# Sequential substitutions in an antibody Fv against the glycine cleavage system H protein

The target is the glycine cleavage system H protein from Paenibacillaceae.

Target sequence: MEIVQEYKYSEGHIWVRIDGNRATIGLTDFAQEEFGIIVFIELPEVGEKLTAGEPLGSMESVKTVTELYAPLSGQVLDINRELGSNPGLINMSPYHKGWILTMALEDPSELDGLWDAARYEQTYAHE

Starting Fv, with heavy (HC) and light (LC) variable domains each numbered sequentially: VH: QVQLKESGPGILQPSQTLSLTCSFSGFSDELRKSGFSWIRQPSGKGLEWLAHIGYLGRKKYNPSLKSRLKISKDTSNNQVFLKITSVDTADTATYYCVQRPKPYWGQGTSVTVSS VL: DIVLTQSPGSLAVSLGQRATISCRASESLQILKYILLHWYQQKPGQPPKLLIYRGDERESGIPDRFSGSGSRTDFTLTINPVEADDVATYYCQQILLVPLTFGAGTKLEIK

Predicted complex (target, then binder):
């Protein structure tokens, strides 16, 4: 399992990189390996509001369809437009080229509910 | 048991709008997380993917036809729809509804655009 | 768009013999270890029936005389031994990139 130590993580397998009052999010290496190759992804529009814990989108893999849950509340600033034609970037480069969206943070106190890398890894490492 | 059934007008004339319905049944609540595609096949010819609607309702279209296609769904009634505007004889085909990720095909509905 | 070229366009095979159907993709259909290609059988008046998914995985209920192989851009459906029930047209489909595309088909007949 590959992991980025300086990122924050949700229980729903979303990594979060904080850049001031903005966040970039994506799917963890563990989750992409479990879900299989992603062939279709549903993402919000730029400007949409996300609510922590609620669905932001979905992924259709060769195995199954699963929801993506927002790790934080806020407004979508940008989406990775390459995922529309090449969603497999999430599988090939989950922490870099496979980023999903950036967002403006509405409530920075929600960061306290995210996991550090150690907790995420300990929770899922044996799966 | 999963079942998909397409329905449509059978015959229509050029310039009209083709409206197709896919009704599905046999899904449990756990299996309702599905996407649906429309694929067509002219008689004696190959298969052409038209559109896909995801579980959350986002849509993808074949770029060559995108301006004429509209896919939608009504999950409360277990239905998926396809509209094709400004039809011509090249749109004559059997139209299939296909469930994803694992492809399950309906029986198809035949559509003829007669001049 | 990813173009799939099937060959031959048609073939006639004696009962009990081996049939080999080729599908060549204009771009690699492989991401990591995964093959993003399906094979279908279609008989007249019927929808396509899934035979092989993800390159080499036989669908439930499909006899083991049907097999898929290949990697990257070159894929093969093998039917061995051929039986009378196998008279049909066979299609490959890529599921990697939108628009999803199909091969033109290979018609199998018994000679």
């Amino acid at each position: 399992m590959e992991i980025v130590q300086e990122y924050k993580y949700s229980e729903g397998h979303i990594w979060v990189r904080i850049d001031g009052n903005r966040a970039t999010i994506g799917l963890t290496d563990f989750a992409q390996e479990e879900f299989g190759i992603i062939v279709f992804i549903e993402l919000p529009e730029v400007g949409e509001k996300l609510t922590a814990g609620e669905p932001l989108g979905s992924m259709e893999s060769v195995k199954t369809v699963t929801e993506l849950y927002a790790p934080l509340s806020g407004q979508v600033l940008d989406i990775n437009r390459e995922l529309g034609s090449n969603p497999g970037l999430i599988n090939m480069s989950p922490y870099h080229k496979g980023w999903i969206l950036t967002m403006a943070l509405e409530d920075p106190s929600e960061l306290d509910g995210l996991w550090d890398a150690a907790r995420y890894e300990q929770t899922y490492a044996h799966e | 048991q999963v079942q998909l059934k397409e329905s449509g007008p059978g015959i229509l004339q050029p310039s009209q709008t083709l409206s197709l319905t896919c009704s599905f049944s046999g899904f449990s609540d756990e299996l309702r997380k599905s996407g649906f595609s429309w694929i067509r096949q002219p008689s004696g010819k190959g298969l052409e993917w038209l559109a896909h609607i995801g579980y959350l309702g986002r849509k993808k279209y074949n770029p060559s036809l995108k301006s004429r296609l509209k896919i939608s769904k009504d999950t409360s009634n277990n239905q998926v729809f396809l509209k094709i505007t400004s039809v011509d004889t090249a749109d004559t085909a059997t139209y299939y509804c296909v469930q994803r990720p694992k492809p399950y095909w309906g029986q198809g509905t035949s559509v003829t655009v007669s001049s | 768009d990813i173009v799939l070229t099937q060959s031959p366009g048609s073939l006639a095979v004696s009962l009990g013999q081996r049939a080999t159907i080729s599908c060549r993709a204009s771009e690699s259909l492989q991401i990591l270890k995964y093959i993003l290609l399906h094979w279908y059988q279609q008989k007249p008046g019927q929808p396509p029936k899934l035979l092989i998914y993800r390159g080499d995985e036989r669908e439930s209920g499909i006899p083991d005389r049907f097999s898929g192989s290949g990697s990257r851009t070159d894929f093969t459906l093998t039917i061995n031994p051929v039986e009378a029930d196998d008279v049909a047209t066979y299609y490959c489909q890529q599921i990697l990139l939108v628009p999803l595309t199909f091969g033109a088909g290979t018609k199998l007949e018994i000679k």

Structures and outcomes alike are computed, each effect being read from a comparison of modelled interfaces, and none is measured.

## HC P101N

The first candidate replaces P101 in CDR-H3 of the HC with asparagine. In the starting design, P101 packs against target residues E60, K63, T64 and V65.

The substitution is predicted to be damaging, and the candidate ranks lower than the starting design, which remains the parent sequence. N101 keeps only slight contact with E60, S61, V62, T64 and V65. Elsewhere, HC E30 gains a hydrogen bond to T64, and HC R100 packs on V39 and bonds to its backbone, while HC R58 no longer packs on P44. A likely reason for the loss is that a polar amide replaces a nonpolar ring that had packed well here.

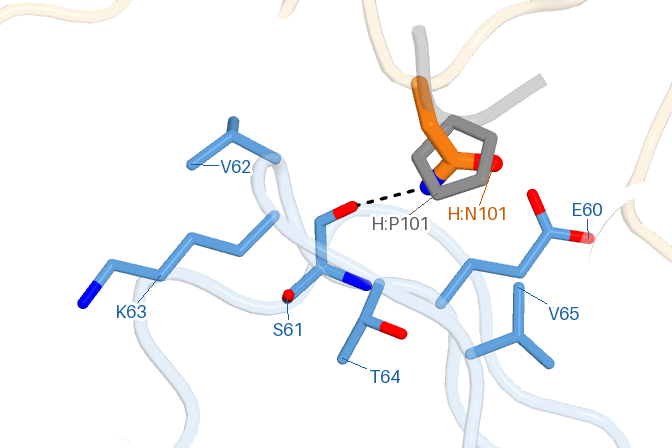
Close-up of HC P101N, with the old side chain in gray, the new one in orange and target residues, including E60, K63, T64 and V65, in blue. Throughout, dashed lines are the polar contacts of just the one model drawn; some don't hold up in repeat predictions, and the text doesn't count them.

## LC R54F

R54 lies in CDR-L2 of the LC, where it packs on target residue V62. This candidate exchanges its long, charged side chain for the aromatic ring of phenylalanine.

The substitution is predicted to be tolerated: the candidate ranks level with the parent sequence, which is kept. F54 still packs on V62. One contact is thus traded for a similar one, which may be why neither the loss of charge nor the gain of a ring shifts the prediction.

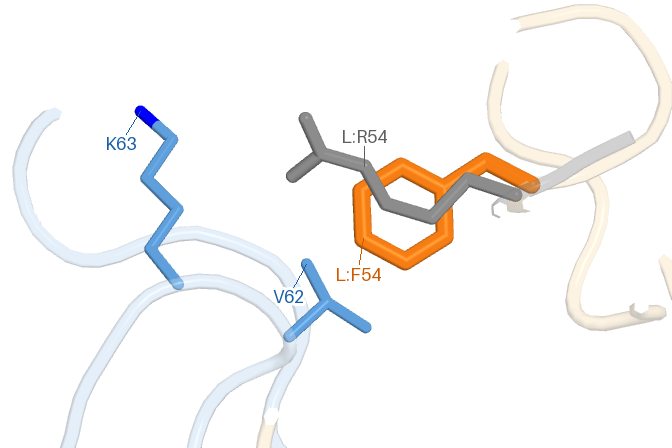
Close-up of LC R54F beside target residues V62 and K63.

## LC L97K

In CDR-L3, LC L97 packs on target residue N86. Here it becomes lysine, which exchanges a nonpolar side chain for a positively charged one.

The candidate ranks higher than the parent sequence and replaces it. K97 still packs on N86, so the listed contacts do not explain the predicted gain. One plausible inference is that a polar, charged side chain is better suited than leucine to a polar neighbour such as asparagine.

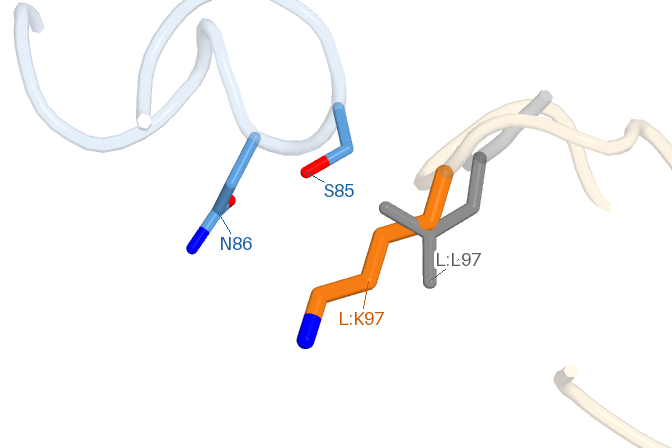
Close-up of LC L97K beside target residues S85 and N86.

## HC L56R

HC L56 sits in CDR-H2. Its backbone hydrogen-bonds to target residue E42, and the residue packs on E42, G57 and S58. The candidate puts arginine in its place.

No clear change in affinity is expected, and the parent sequence stands. R56 retains the backbone hydrogen bond and all three packing contacts, and adds a salt bridge with E67. Why this extra link brings no predicted gain is not evident from the contacts; the cost of drawing charged groups out of water may offset it.

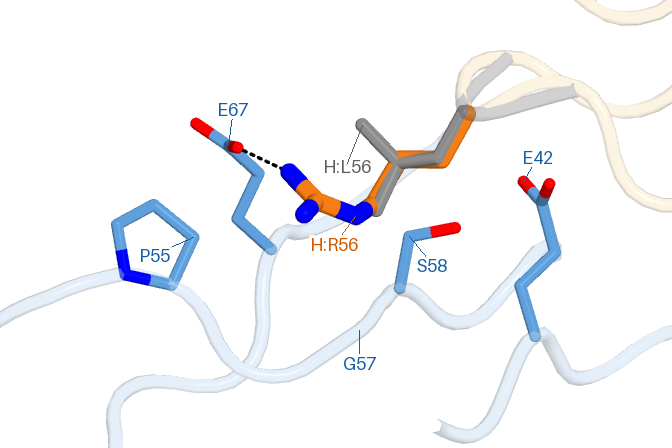
Close-up of HC L56R with target residues E42, G57, S58 and E67.

## HC G54L

G54, also in CDR-H2 of the HC, has no side chain and makes only slight contact with target residue E42. Leucine introduces a nonpolar side chain at this position.

This candidate ranks about level with the parent sequence, which is retained. L54 packs on F40, I41 and E42, a visible increase in contact that is nevertheless predicted to be merely tolerated. The contacts do not show what cancels the benefit, though lost glycine flexibility is one possibility.

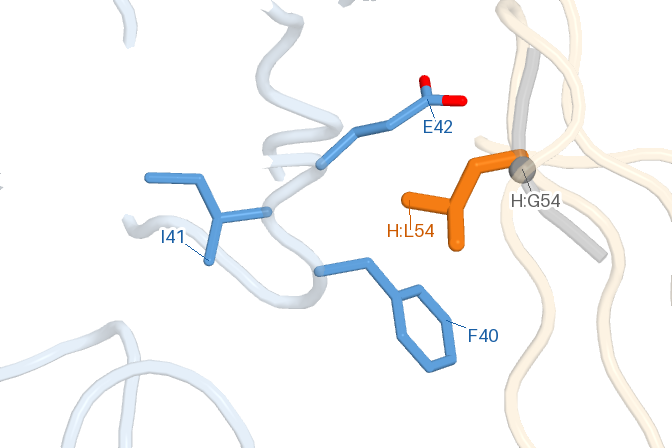
Close-up of HC G54L with target residues F40, I41 and E42.

## HC L56F

This candidate returns to HC position 56, where L56 of the parent sequence packs on E42, G57 and S58 and bonds to E42 through its backbone. The replacement is now phenylalanine.

The substitution is predicted to destabilize the complex severely. The candidate ranks far below the parent sequence, which is unchanged, and the model finds no reliable placement for F56, so its new contacts cannot be read. Size alone is an unlikely cause, since arginine is also larger than leucine and is tolerated here; a rigid aromatic ring may be harder to accommodate than a flexible chain.

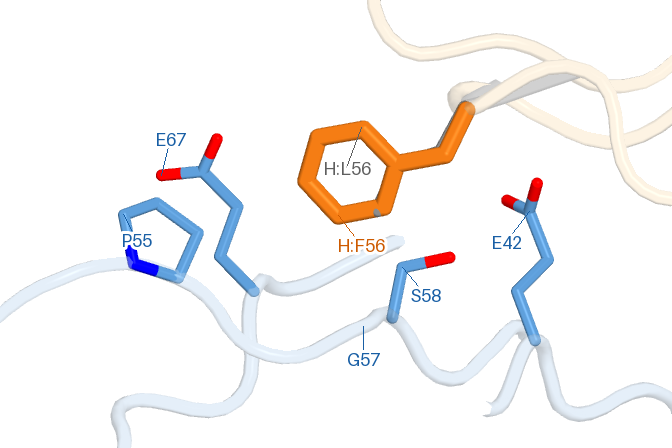
Close-up of HC L56F in the region of target residues E42, G57, S58 and E67.

## HC R58K, LC Y53F and LC L100Q

Three substitutions are combined in this candidate. HC R58, in CDR-H2, bonds to E42 through its backbone and to the backbone of L43 through its side chain, packs on E42 and P44, and forms salt bridges with E45 and E48. LC Y53, a framework residue, has no steady target contact, and LC L100, in CDR-L3, only grazes F40.

Together they are expected to enhance affinity, and the candidate becomes the parent sequence. K58 keeps the backbone bond, the packing on E42 and the salt bridge with E45, but loses the other contacts. F53 lightly touches K63, and Q100 has no steady contact. Elsewhere in the LC, I95 packs on V39 and V98 forms a backbone-to-backbone hydrogen bond with S85, although R54 now lies close to the like-charged K63. The new LC contacts may outweigh those lost at HC 58, but the share of each substitution cannot be separated.

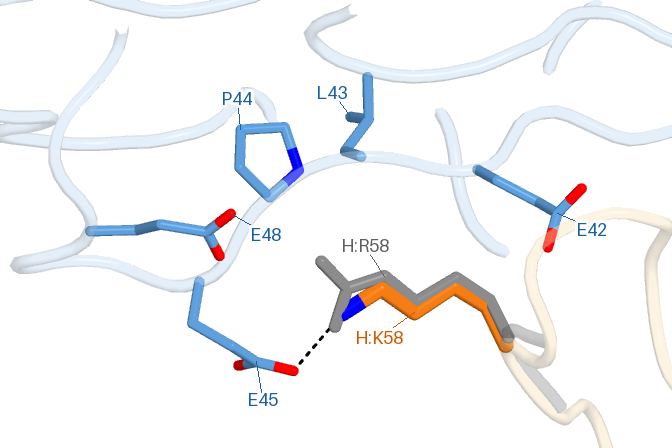
Close-up of HC R58K with target residues E42, L43, P44, E45 and E48.

## HC G54Y

HC G54 in CDR-H2, still only brushing target residue E42, is replaced by tyrosine, which brings a large aromatic ring with a polar hydroxyl.

The candidate ranks far lower, and the parent sequence is retained. No dependable position is modelled for Y54, so the contacts cannot account for the damage directly. Because leucine is tolerated at the same position, the problem is probably not the presence of a side chain as such, but the greater bulk of the tyrosine ring.

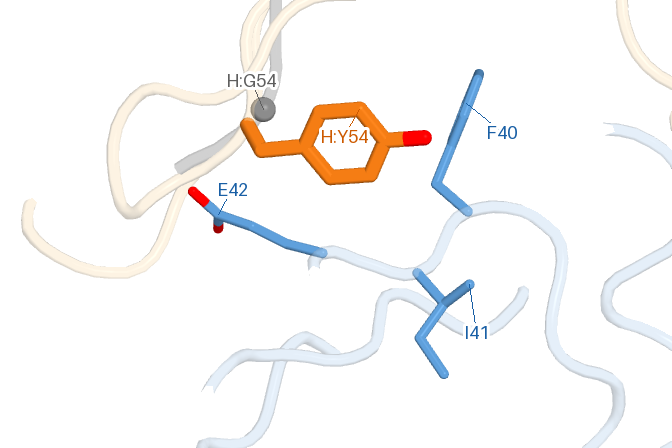
Close-up of HC G54Y in the region of target residues F40, I41 and E42.

## LC L32G

L32 lies in CDR-L1 of the LC and touches target residue N91 only lightly. Glycine removes its side chain altogether.

Despite this, the substitution is predicted to be advantageous, and the candidate serves as the new parent sequence. G32 has no steady target contact, so the improvement does not come from a new interaction at this position. It may reflect the removal of a nonpolar side chain that gained little from its polar neighbour.

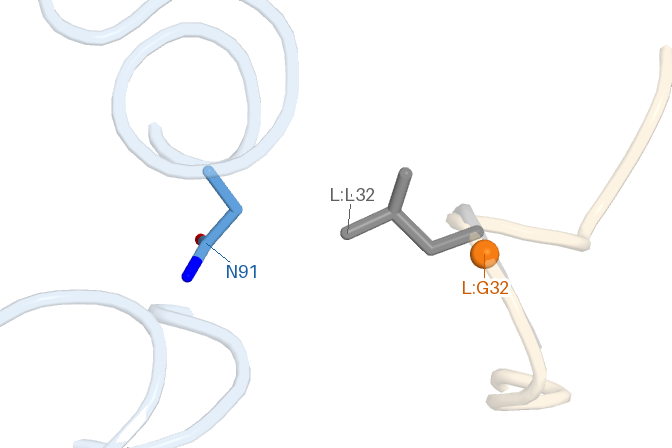
Close-up of LC L32G beside target residue N91.

## HC R100T

R100, in CDR-H3 of the HC, forms a salt bridge with target residue E60 in the parent sequence. Threonine is shorter and uncharged, but still polar.

This substitution is predicted to stabilize the complex; the candidate ranks higher and is carried forward. T100 replaces the salt bridge with a hydrogen bond to E60. A polar link therefore survives, and a plausible reason for the gain is that it no longer requires a full positive charge to be held at the interface.

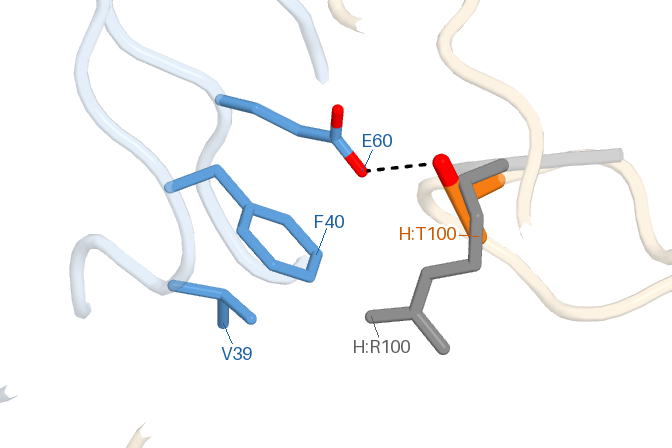
Close-up of HC R100T with target residues V39, F40 and E60.

## LC I31W

LC I31 in CDR-L1 packs on target residues I37, G88 and M92. The candidate replaces this compact nonpolar residue with tryptophan, which is much larger and aromatic.

A large reduction in affinity is expected, and the parent sequence is kept. W31 packs on L89 and M92 but loses I37 and G88. The wider ring system is probably too bulky to preserve the original packing, even though it remains largely nonpolar.

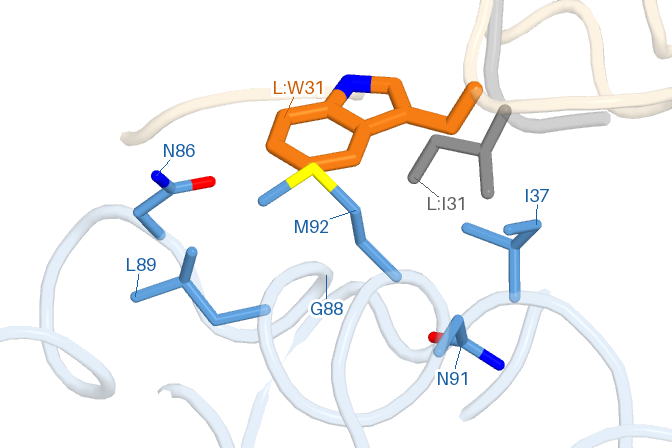
Close-up of LC I31W with target residues I37, G88, L89 and M92.

## HC L56R in the updated parent sequence

Arginine is placed at HC position 56 once more, now alongside the substitutions accumulated in both chains. L56 has the same contacts as before: a backbone hydrogen bond to E42 and packing on E42, G57 and S58.

The candidate again ranks about the same as the parent sequence, which does not change. R56 preserves those contacts and forms the salt bridge with E67, as it did in the earlier background. The added charge pairing is still predicted to be tolerated rather than helpful, perhaps for the same reason of offsetting costs.

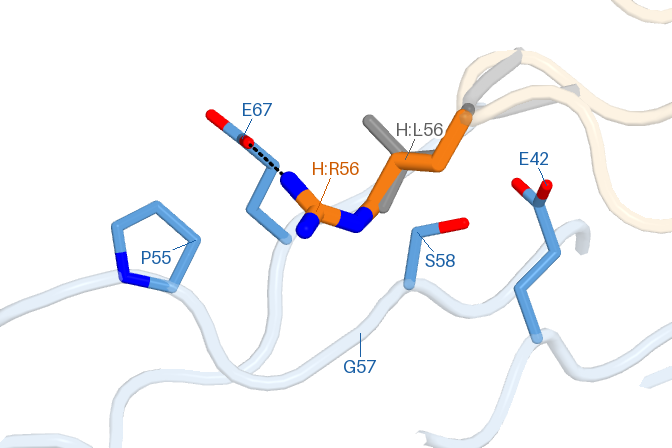
Close-up of HC L56R in the updated parent sequence, with target residues E42, G57, S58 and E67.

## HC G35R

G35 is in CDR-H1 of the HC, where it makes slight contact with target residue E60. Arginine adds a long, positively charged side chain.

The substitution is predicted to be highly damaging, and the parent sequence remains in place. R35 packs on E60 and V65, and HC Y55 gains packing on S58, but HC P101 loses its contact with V65. The likely inference is that the large side chain crowds a place suited to glycine and disturbs the neighbouring packing; opposite charge near E60 does not compensate.

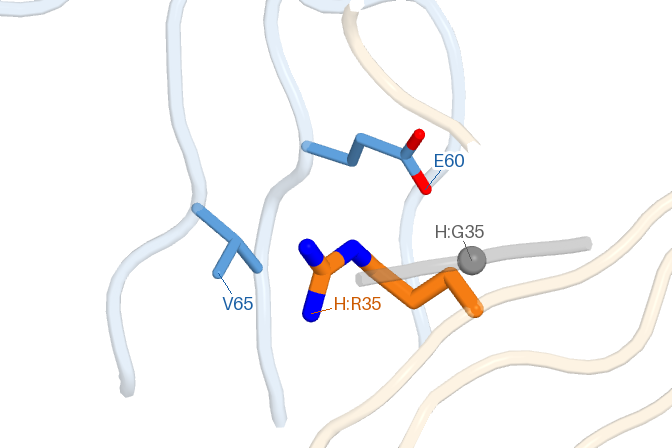
Close-up of HC G35R with target residues E60 and V65.

## HC L31D, HC K58R and LC G32L

This candidate combines L31D in CDR-H1 and K58R in CDR-H2 of the HC with G32L in CDR-L1 of the LC. L31 and G32 have no steady target contact. K58 bonds to E42 through its backbone and to the backbone of L43 through its side chain, packs on E42 and forms a salt bridge with E45.

The combination ranks level with the parent sequence, which is retained. D31 and L32 still make no steady contact. R58 keeps its hydrogen bonds and packing but pairs with E48 instead of E45, while LC Q100 gains packing on F40. Exchanging one acidic partner for another may help explain the neutral result, though individual effects could also cancel.

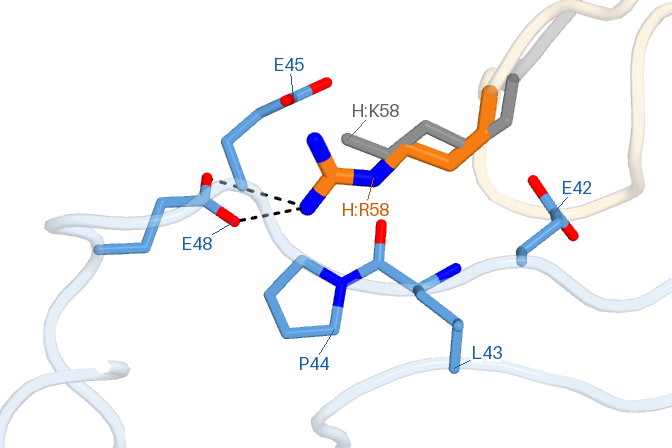
Close-up of HC K58R with target residues E42, L43, P44, E45 and E48.

## The selected design

The best-ranked design is the parent sequence that carries HC R58K and R100T with LC L32G, Y53F, L97K and L100Q. It ranks far higher than the starting design, and its predicted interface is modelled with confidence.

Final Fv sequence: VH: QVQLKESGPGILQPSQTLSLTCSFSGFSDELRKSGFSWIRQPSGKGLEWLAHIGYLGKKKYNPSLKSRLKISKDTSNNQVFLKITSVDTADTATYYCVQTPKPYWGQGTSVTVSS VL: DIVLTQSPGSLAVSLGQRATISCRASESLQIGKYILLHWYQQKPGQPPKLLIFRGDERESGIPDRFSGSGSRTDFTLTINPVEADDVATYYCQQILKVPQTFGAGTKLEIK

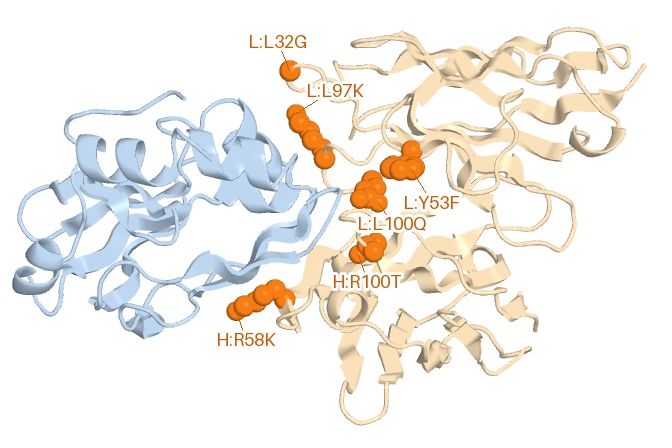
The whole final complex, with the target in pale blue, the binder in pale orange and the side chains that differ from the start as orange spheres.

## What this target favors in a binder

The predictions favor a CDR-H2 that lines up along E42. HC Y55, L56, G57 and K58 all bond to it through their backbones. Position 56 accepts leucine or arginine but not phenylalanine, and position 54 accepts glycine or leucine but not tyrosine, so aromatic rings are best avoided at both. At position 58, a positive charge suits the acidic pair E45 and E48; lysine and arginine both serve, but their ranking is unresolved because each exchange came with other substitutions.

Around E60, the predictions favor a small polar residue at HC 100, the nonpolar ring of proline at HC 101 and glycine at HC 35. On the LC side, a compact nonpolar residue at position 31 suits I37, G88 and M92, whereas tryptophan is too disruptive. Lysine is preferred to leucine beside N86, and position 54 tolerates either arginine or phenylalanine against V62. Glycine at LC 32 is favored when tested alone, but the neutral result of the later combination leaves its importance less certain.

More contact is not reliably better here: the predictions reward side chains that fit their surroundings over those that merely reach further.